# Tuning a minibinder against diadenosine tetraphosphate hydrolase

The target is a bacterial diadenosine tetraphosphate hydrolase, or possibly one domain of it. The binder is a helical miniprotein of 66 residues.

Target sequence: MATQNIDFDNITYLQSGNFRQQQAYTTLKNNQILLKLQDYNPILVGTIPINIDIENSDLDIICFTKNKEEFKKLILANFSNEKNFTIRERVISGNLAIIANFIIDEFEIEIFGQNIPVKQQFGYRHMLIEDQLLKEHGEQFRQKIIALKQQGHKTEPAFGIALGLTGNPYLELLRFEKNNNKSNL

Starting binder: NELTGEERKEAERERIKEQIEILKLGIKYQQEAIQETKSPEKREKFKEAYKKSLEAYIRNKEKLAQ

Modelled complex:
Amino acid sequence: MATQNIDFDNITYLQSGNFRQQQAYTTLKNNQILLKLQDYNPILVGTIPINIDIENSDLDIICFTKNKEEFKKLILANFSNEKNFTIRERVISGNLAIIANFIIDEFEIEIFGQNIPVKQQFGYRHMLIEDQLLKEHGEQFRQKIIALKQQGHKTEPAFGIALGLTGNPYLELLRFEKNNNKSNL
Amino acid sequence: NELTGEERKEAERERIKEQIEILKLGIKYQQEAIQETKSPEKREKFKEAYKKSLEAYIRNKEKLAQ
């Protein structure tokens, strides 16, 4: 069966998606969220892009920044007055991350920036692997993932359970990735 | 495991203080963006954000004075 490769570099695919995906498109476009982040290679990742979201799933946007101070200034200038806005710094595996959270149109939005190109970040890689697995295994598998998530499992653990993986699902899922060092999706 | 009424009030006051500090930084950078951006459309968006931030700042300062 020919596989459809969604271009996750932009959000146009959300327009023809399910109702929640269409709502996400409208919120992101009306608030110019990706446009405001355009200098930082923003990519929407997570469960909504691959149609395994549950009722309270958020919008996760990953970014690449070489300059944390410029990135923080831009985030604060554009979003600091949004509902429930928070911003924090974390060191993850020796790499600084800037994480901002806020609410628009009842979507919890998370912006996550690191000095790591976005297509090398785990959030992007896991999403692509998960999308591939959903296409390969079909609708019954998708519904099993959604049911596990509704039971309280996080996404990668849910895939681990559904695939019968033993060990750390965040690492085990990476074994399904092809050509990790190539832009070959 | 649950906070008492007094602990909840103190936690809320600390959250408001944090929001005030975040808003002050946002206002500073909005003012910088208004001066520096060459796009009239972006400048108007930052002016709107600046106005909303000032209003939120005043509201939070008033809550803290209670």
């Amino acid at each position: 069966m020919a596989t459809q490769n969604i271009d996750f570099d932009n959000i146009t695919y959300l327009q023809s998606g399910n109702f929640r995906q269409q709502q996400a498109y409208t919120t992101l476009k009306n608030n110019q969220i990706l446009l405001k982040l355009q200098d930082y290679n923003p990519i929407l990742v997570g469960t909504i892009p691959i149609n395994i979201d549950i009722e309270n799933s958020d919008l996760d946007i990953i970014c690449f920044t070489k300059n944390k101070e410029e990135f923080k200034k831009l985030i604060l200038a554009n979003f600091s007055n949004e509902k429930n806005f928070t911003i924090r710094e974390r060191v993850i595996s020796g790499n600084l991350a800037i994480i901002a959270n806020f609410i628009i149109d009842e979507f919890e939005i998370e912006i996550f920036g690191q000095n790591i190109p976005v297509k090398q970040q785990f959030g992007y890689r896991h999403m692509l692997i998960e999308d591939q697995l959903l296409k390969e295994h079909g609708e019954q598998f998708r519904q099993k993932i959604i049911a596990l998530k509704q039971q309280g499992h996080k996404t990668e653990p849910a895939f681990g359970i559904a695939l019968g993986l033993t060990g750390n699902p965040y690492l085990e899922l990476l074994r399904f990735e092809k050509n990790n060092n190539k832009s070959n999706l | 495991n649950e906070l008492t009424g007094e602990e909840r009030k103190e936690a809320e006051r600390e959250r408001i203080k944090e929001q005030i500090e975040i808003l002050k930084l946002g206002i500073k950078y909005q003012q910088e963006a208004i001066q520096e951006t060459k796009s009239p459309e972006k400048r108007e968006k930052f002016k709107e954000a600046y106005k909303k931030s000032l209003e939120a700042y005043i509201r939070n300062k008033e809550k803290l004075a209670q």

The site on the target combines helical residues (Leu35, Lys36, Lys73, Leu74, Leu76, Ala77 and Asn78) with loop residues (Gln32, Gln38, Asp39, Ser80, Asn81 and Phe85). Every structure here, and the effect of every mutation, is inferred from computer prediction rather than measured. Each variant is made from the running best, initially the starting binder, and compared with it.

## 1. Tyrosine 29 to tryptophan

Q: Tyr29, on the binder's first helix, rests against target Lys73 and Leu76. Does tryptophan strengthen or weaken the predicted complex?

A: It weakens the predicted complex, and the model cannot place the binder reliably. The larger double ring may fit poorly where tyrosine lies, so Tyr29 stays.

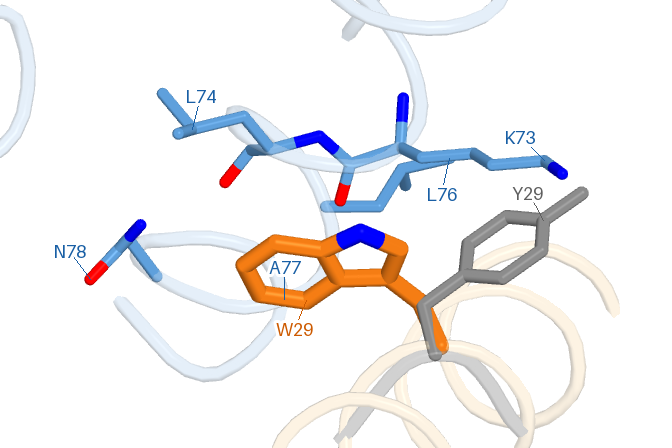
Tyrosine 29 (gray) to tryptophan (orange), laid onto the earlier pose, with target Lys73, Leu76 and Ala77 in blue. In every panel, a dashed line is a polar contact in that particular model; some don't hold up in repeat predictions, and the text doesn't count them.

## 2. Serine 53 to tyrosine

Q: Ser53, on the binder's second helix, grazes target Ser80 and Asn81. Does tyrosine strengthen predicted binding?

A: No, predicted binding gets far weaker, and no clear docking emerges. There is probably too little room for a ring against this target loop.

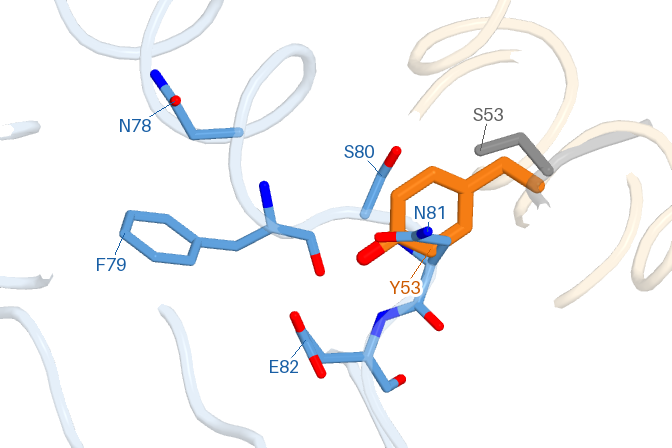
Serine 53 to tyrosine, laid onto the earlier pose, near target Asn78, Ser80 and Asn81.

## 3. Phenylalanine 46 to histidine

Q: Binder Phe46, on the second helix, lies against target Ala77 and Asn78. Would histidine strengthen the modelled grip?

A: No, it greatly weakens the modelled grip, leaving the binder's position uncertain. A smaller, more polar ring likely makes a poor cover for the methyl group of Ala77.

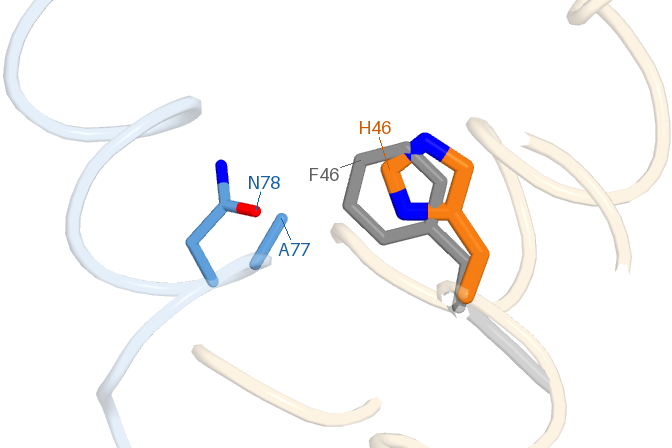
Phenylalanine 46 to histidine, laid onto the earlier pose, beside target Ala77 and Asn78.

## 4. Glutamate 41 to arginine

Q: Binder Glu41, on the second helix, makes no lasting target contact. Before arginine goes on the order sheet, is it expected to hurt binding?

A: Yes, predicted binding suffers badly, with no dependable placement. Contacts do not explain this, though reversing the charge might disturb the binder's own helix.

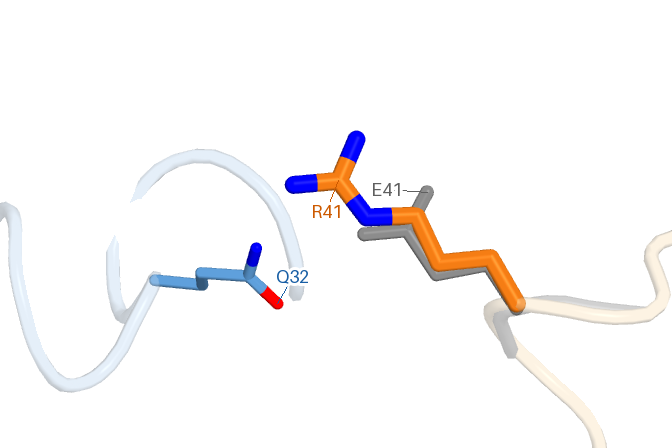
Glutamate 41 to arginine, laid onto the earlier pose, with target Gln32.

## 5. Lysine 45 to phenylalanine

Q: Binder Lys45, on the second helix, only brushes target Gln32. Does phenylalanine strengthen or weaken the computed complex?

A: It strengthens the computed complex, and this variant becomes the running best. The ring settles against target Gln32, Leu35 and Lys36, probably burying nonpolar surface that lysine leaves exposed.

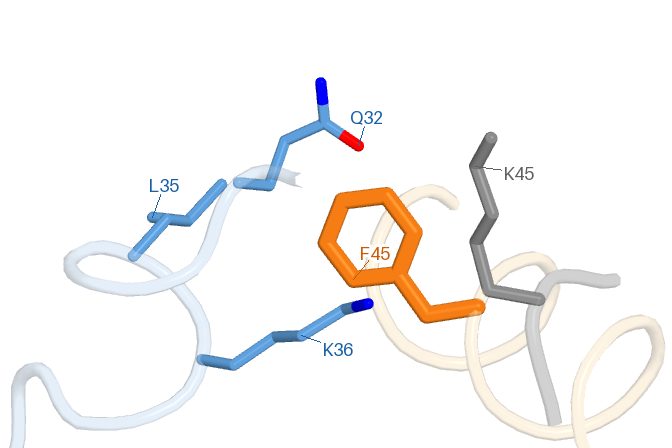
Lysine 45 to phenylalanine, beside target Gln32, Leu35 and Lys36.

## 6. Phenylalanine 45 to arginine

Q: Binder Phe45 now covers target Gln32, Leu35 and Lys36. Does arginine strengthen predicted binding?

A: Yes, predicted binding strengthens, and Arg45 enters the running best. It touches those same residues only lightly, while binder Ser53 gains a hydrogen bond to target Asn81. The benefit may come from that bond, or from a long chain with a polar tip suiting this partly polar patch.

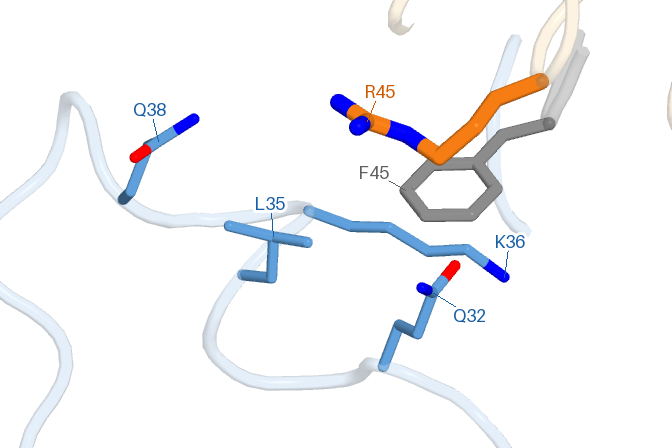
Phenylalanine 45 to arginine, with target Gln32, Leu35, Lys36 and Gln38.

## 7. Leucine 23 to alanine

Q: Binder Leu23, on the first helix, leans on target Asn81. Would alanine strengthen the modelled grip?

A: No, the modelled grip weakens. Alanine keeps no regular target contact, and the Ser53 hydrogen bond disappears, although binder Lys52 now meets Asn81. Leucine's reach probably helps seat the binder against this loop.

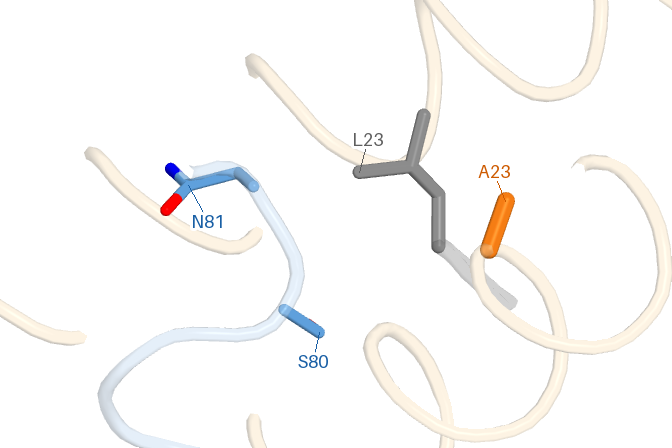
Leucine 23 to alanine, near target Ser80 and Asn81.

## 8. Alanine 49 to histidine

Q: Binder Ala49, on the second helix, makes a backbone hydrogen bond to target Asn81. Before histidine is ordered, is it predicted to hurt binding?

A: Yes, predicted binding suffers. Histidine skims target Lys36, Ala77, Asn78 and Asn81 without that backbone bond. Binder Arg45 gains a hydrogen bond to Asn78, but binder Ile22 leaves target Ser80 and binder Ser53 loses its bond to Asn81. The added bulk may nudge the helices out of position.

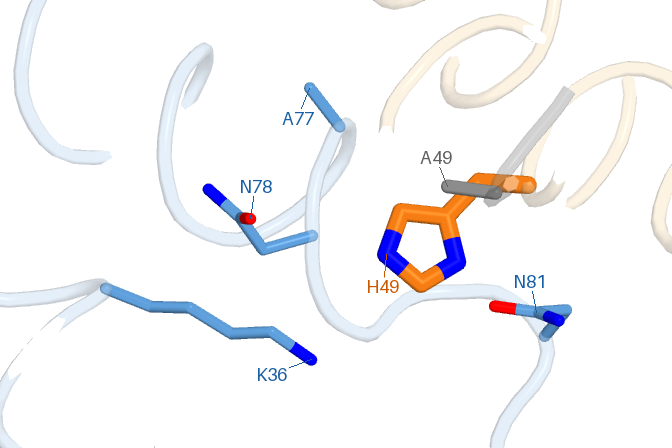
Alanine 49 to histidine, among target Lys36, Ala77, Asn78 and Asn81.

## 9. Alanine 49 to phenylalanine

Q: The running best retains Ala49 and its backbone bond to target Asn81. Does phenylalanine strengthen or weaken the predicted complex?

A: It weakens the predicted complex severely. The ring presses on target Lys36 and Asn78, but the backbone bond is gone. Together with histidine, this suggests that a close approach matters more here than extra side-chain contact.

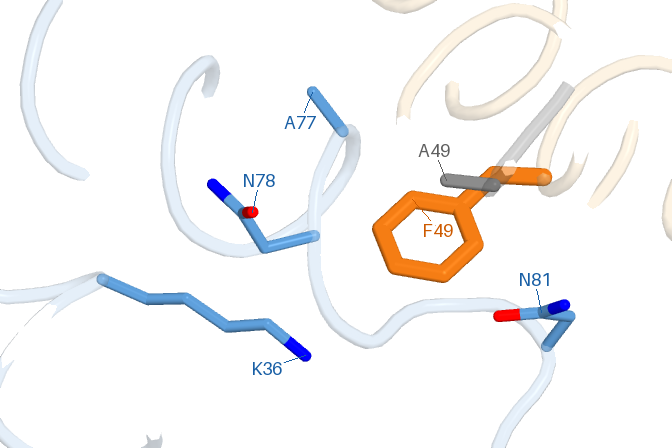
Alanine 49 to phenylalanine, among target Lys36, Ala77, Asn78 and Asn81.

## 10. Arginine 45 to glycine

Q: Binder Arg45 makes only glancing contact with target Gln32, Leu35 and Lys36. Does glycine strengthen computed binding?

A: No, computed binding gets weaker. Those contacts fade, as does the bond from binder Ser53 to target Asn81. Even light contact may be useful, and glycine's flexibility may also loosen the helix.

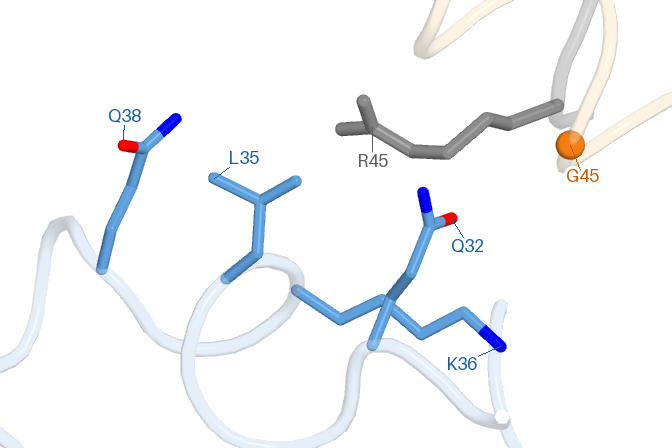
Arginine 45 to glycine, with target Gln32, Leu35, Lys36 and Gln38.

## 11. Lysine 47 to methionine

Q: Binder Lys47, on the second helix, has no persistent contact with the target. Would methionine strengthen the predicted grip?

A: No, it weakens the predicted grip. Methionine also stays clear of the target, yet binder Ser53 loses its hydrogen bond to target Asn81. The effect is presumably indirect, and the contacts do not show how it arises.

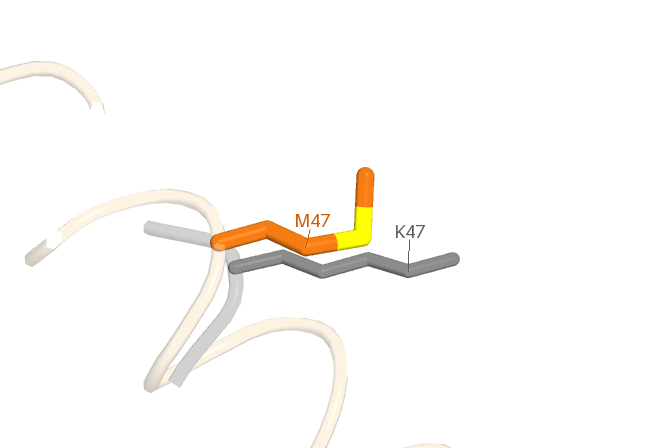
Lysine 47 to methionine, with no target residue near enough to draw.

## 12. Glutamine 30 to lysine

Q: Binder Gln30, on the first helix, sits against target Ala77 and hydrogen-bonds to its backbone. Before lysine goes on the order sheet, is it expected to hurt binding?

A: Yes, predicted binding suffers greatly, and the model finds no convincing arrangement. Lysine may force a long, charged side chain into a snug spot with nothing to balance its charge.

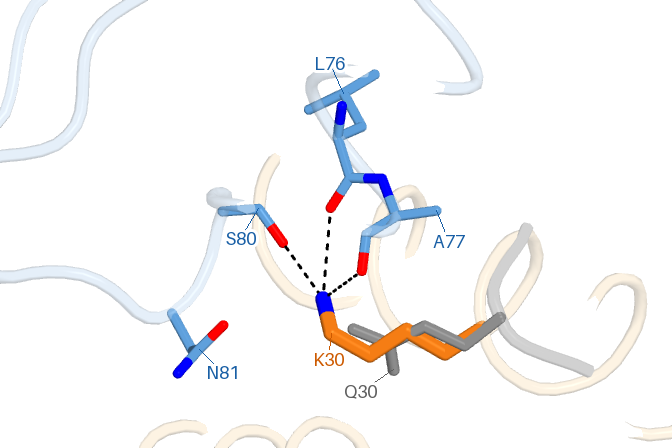
Glutamine 30 to lysine, near target Leu76, Ala77, Ser80 and Asn81.

## 13. Glycine 26 to phenylalanine

Q: Binder Gly26, on the first helix, just reaches target Leu76, Ala77 and Ser80. Does phenylalanine strengthen or weaken the modelled complex?

A: It weakens the modelled complex sharply, and the docking becomes uncertain. Having no side chain probably lets glycine bring the helix close, where a ring would collide with the target.

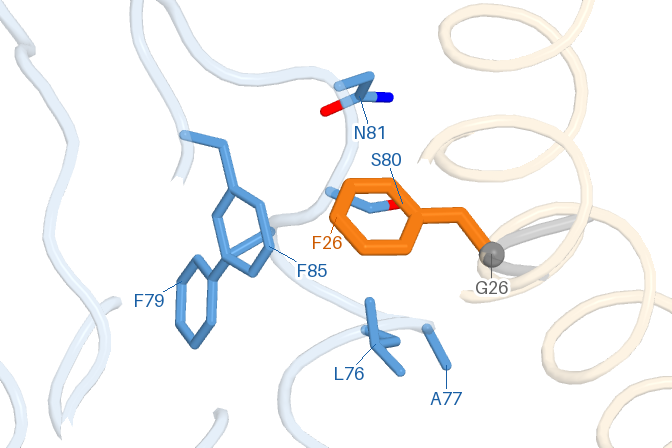
Glycine 26 to phenylalanine, laid onto the earlier pose, near target Leu76, Ala77, Ser80 and Phe85.

## 14. Glutamine 30 to alanine

Q: Binder Gln30 still touches target Ala77 and bonds to its backbone. Does alanine strengthen predicted binding?

A: Yes, it strengthens predicted binding, and Ala30 joins the running best. Alanine gives up the hydrogen bond but stays against Ala77. Binder Leu23, Lys42 and Arg45 gain close contact with target Ser80, Gln38 and Gln32, respectively. Unlike lysine, a small nonpolar residue seems to improve the fit across the interface enough to outweigh the lost bond.

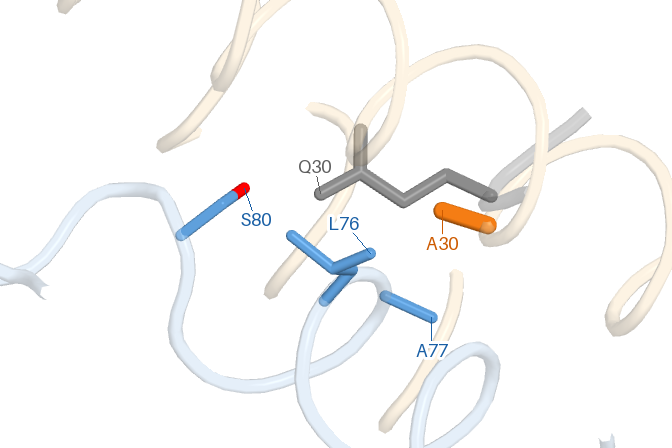
Glutamine 30 to alanine, beside target Leu76, Ala77 and Ser80.

## 15. Arginine 45 to alanine

Q: Binder Arg45 now lies along target Gln32 and Leu35 and hydrogen-bonds to Gln38. Would alanine strengthen the computed grip?

A: No, the computed grip weakens. Alanine merely brushes target Gln32 and Lys36, and a new contact between binder Glu41 and target Leu35 does not compensate. Since alanine favors helices, the loss points to arginine's reach and polar tip, which glycine also lacks.

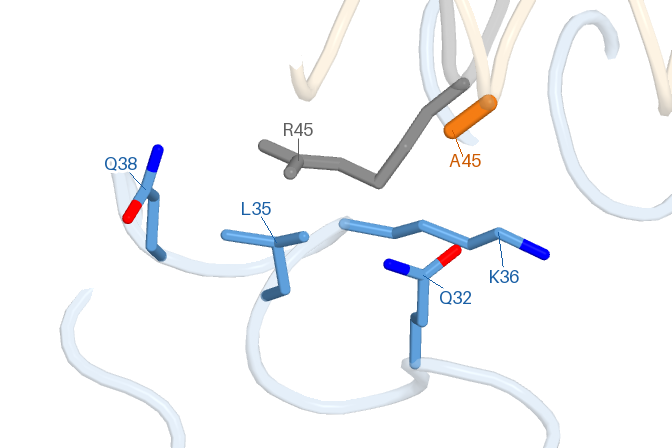
Arginine 45 to alanine, with target Gln32, Leu35, Lys36 and Gln38.

## 16. Tyrosine 29 to glutamate

Q: Binder Tyr29 now spans target Lys73, Leu76 and Ala77. Before glutamate is ordered, is it predicted to hurt binding?

A: Yes, predicted binding suffers heavily, with no trustworthy pose. Glutamate could in principle pair with Lys73, but probably cannot replace a ring on Leu76 and Ala77. Given the tryptophan result, both shape and chemistry appear to matter.

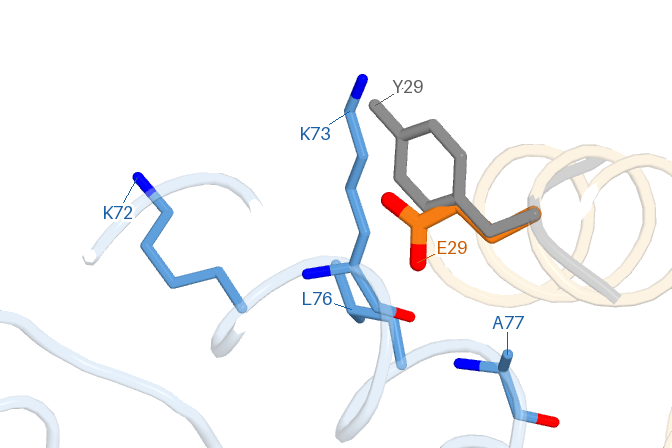
Tyrosine 29 to glutamate, laid onto the earlier pose, near target Lys73, Leu76 and Ala77.

## 17. Lysine 42 to tyrosine

Q: Binder Lys42, on the second helix, rests on target Gln38 and forms a salt bridge with Asp39. Does tyrosine strengthen or weaken the predicted complex?

A: It greatly weakens the predicted complex. The binder shifts, and tyrosine meets target Ile161 instead. Binder Ile22, Tyr29 and Arg45 lose their respective contacts with target Ser80, Ala77 and Gln32. The salt bridge, which neutral tyrosine cannot form, may help hold the binder in register.

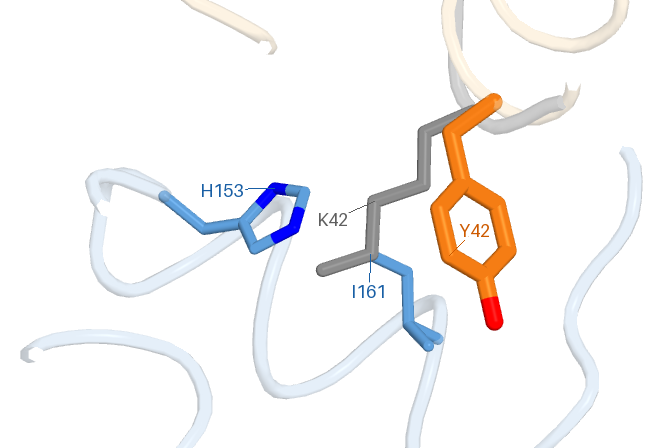
Lysine 42 to tyrosine, with the old binder laid onto the new pose, near target His153 and Ile161.

## What the target wants

The best design overall carries lysine 45 to arginine and glutamine 30 to alanine. It is predicted to bind far better than the start, and its interface is modelled with confidence.

Final binder: NELTGEERKEAERERIKEQIEILKLGIKYAQEAIQETKSPEKRERFKEAYKKSLEAYIRNKEKLAQ

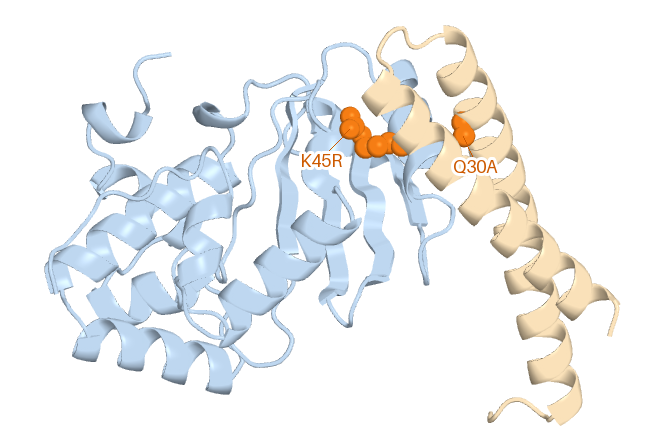
The final complex, with the target pale blue, the binder pale orange and side chains that differ from the start as orange spheres.

The predictions favor aromatic and nonpolar cover from the binder: Tyr29 over target Lys73, Leu76 and Ala77, Phe46 over Ala77 and Asn78, and Ile22 and Leu23 against the loop residues Ser80, Asn81 and Phe85. Alongside these, they favor small binder residues at Gly26, Ala30, Ala49 and Ser53.

Polar partners complete the modelled interface. Binder Lys42 pairs with target Asp39, binder Arg45 reaches across target Gln32 and Leu35 and bonds to Gln38, and target Asn81 meets binder Lys52 and hydrogen-bonds with Ser53.

The predictions disfavor bulk at the small positions, tryptophan or glutamate at 29, histidine at 46, shortened side chains at 23 and 45, and tyrosine at 42. They also favor keeping binder Glu41 and Lys47, so a residue without steady target contact is not necessarily free to change.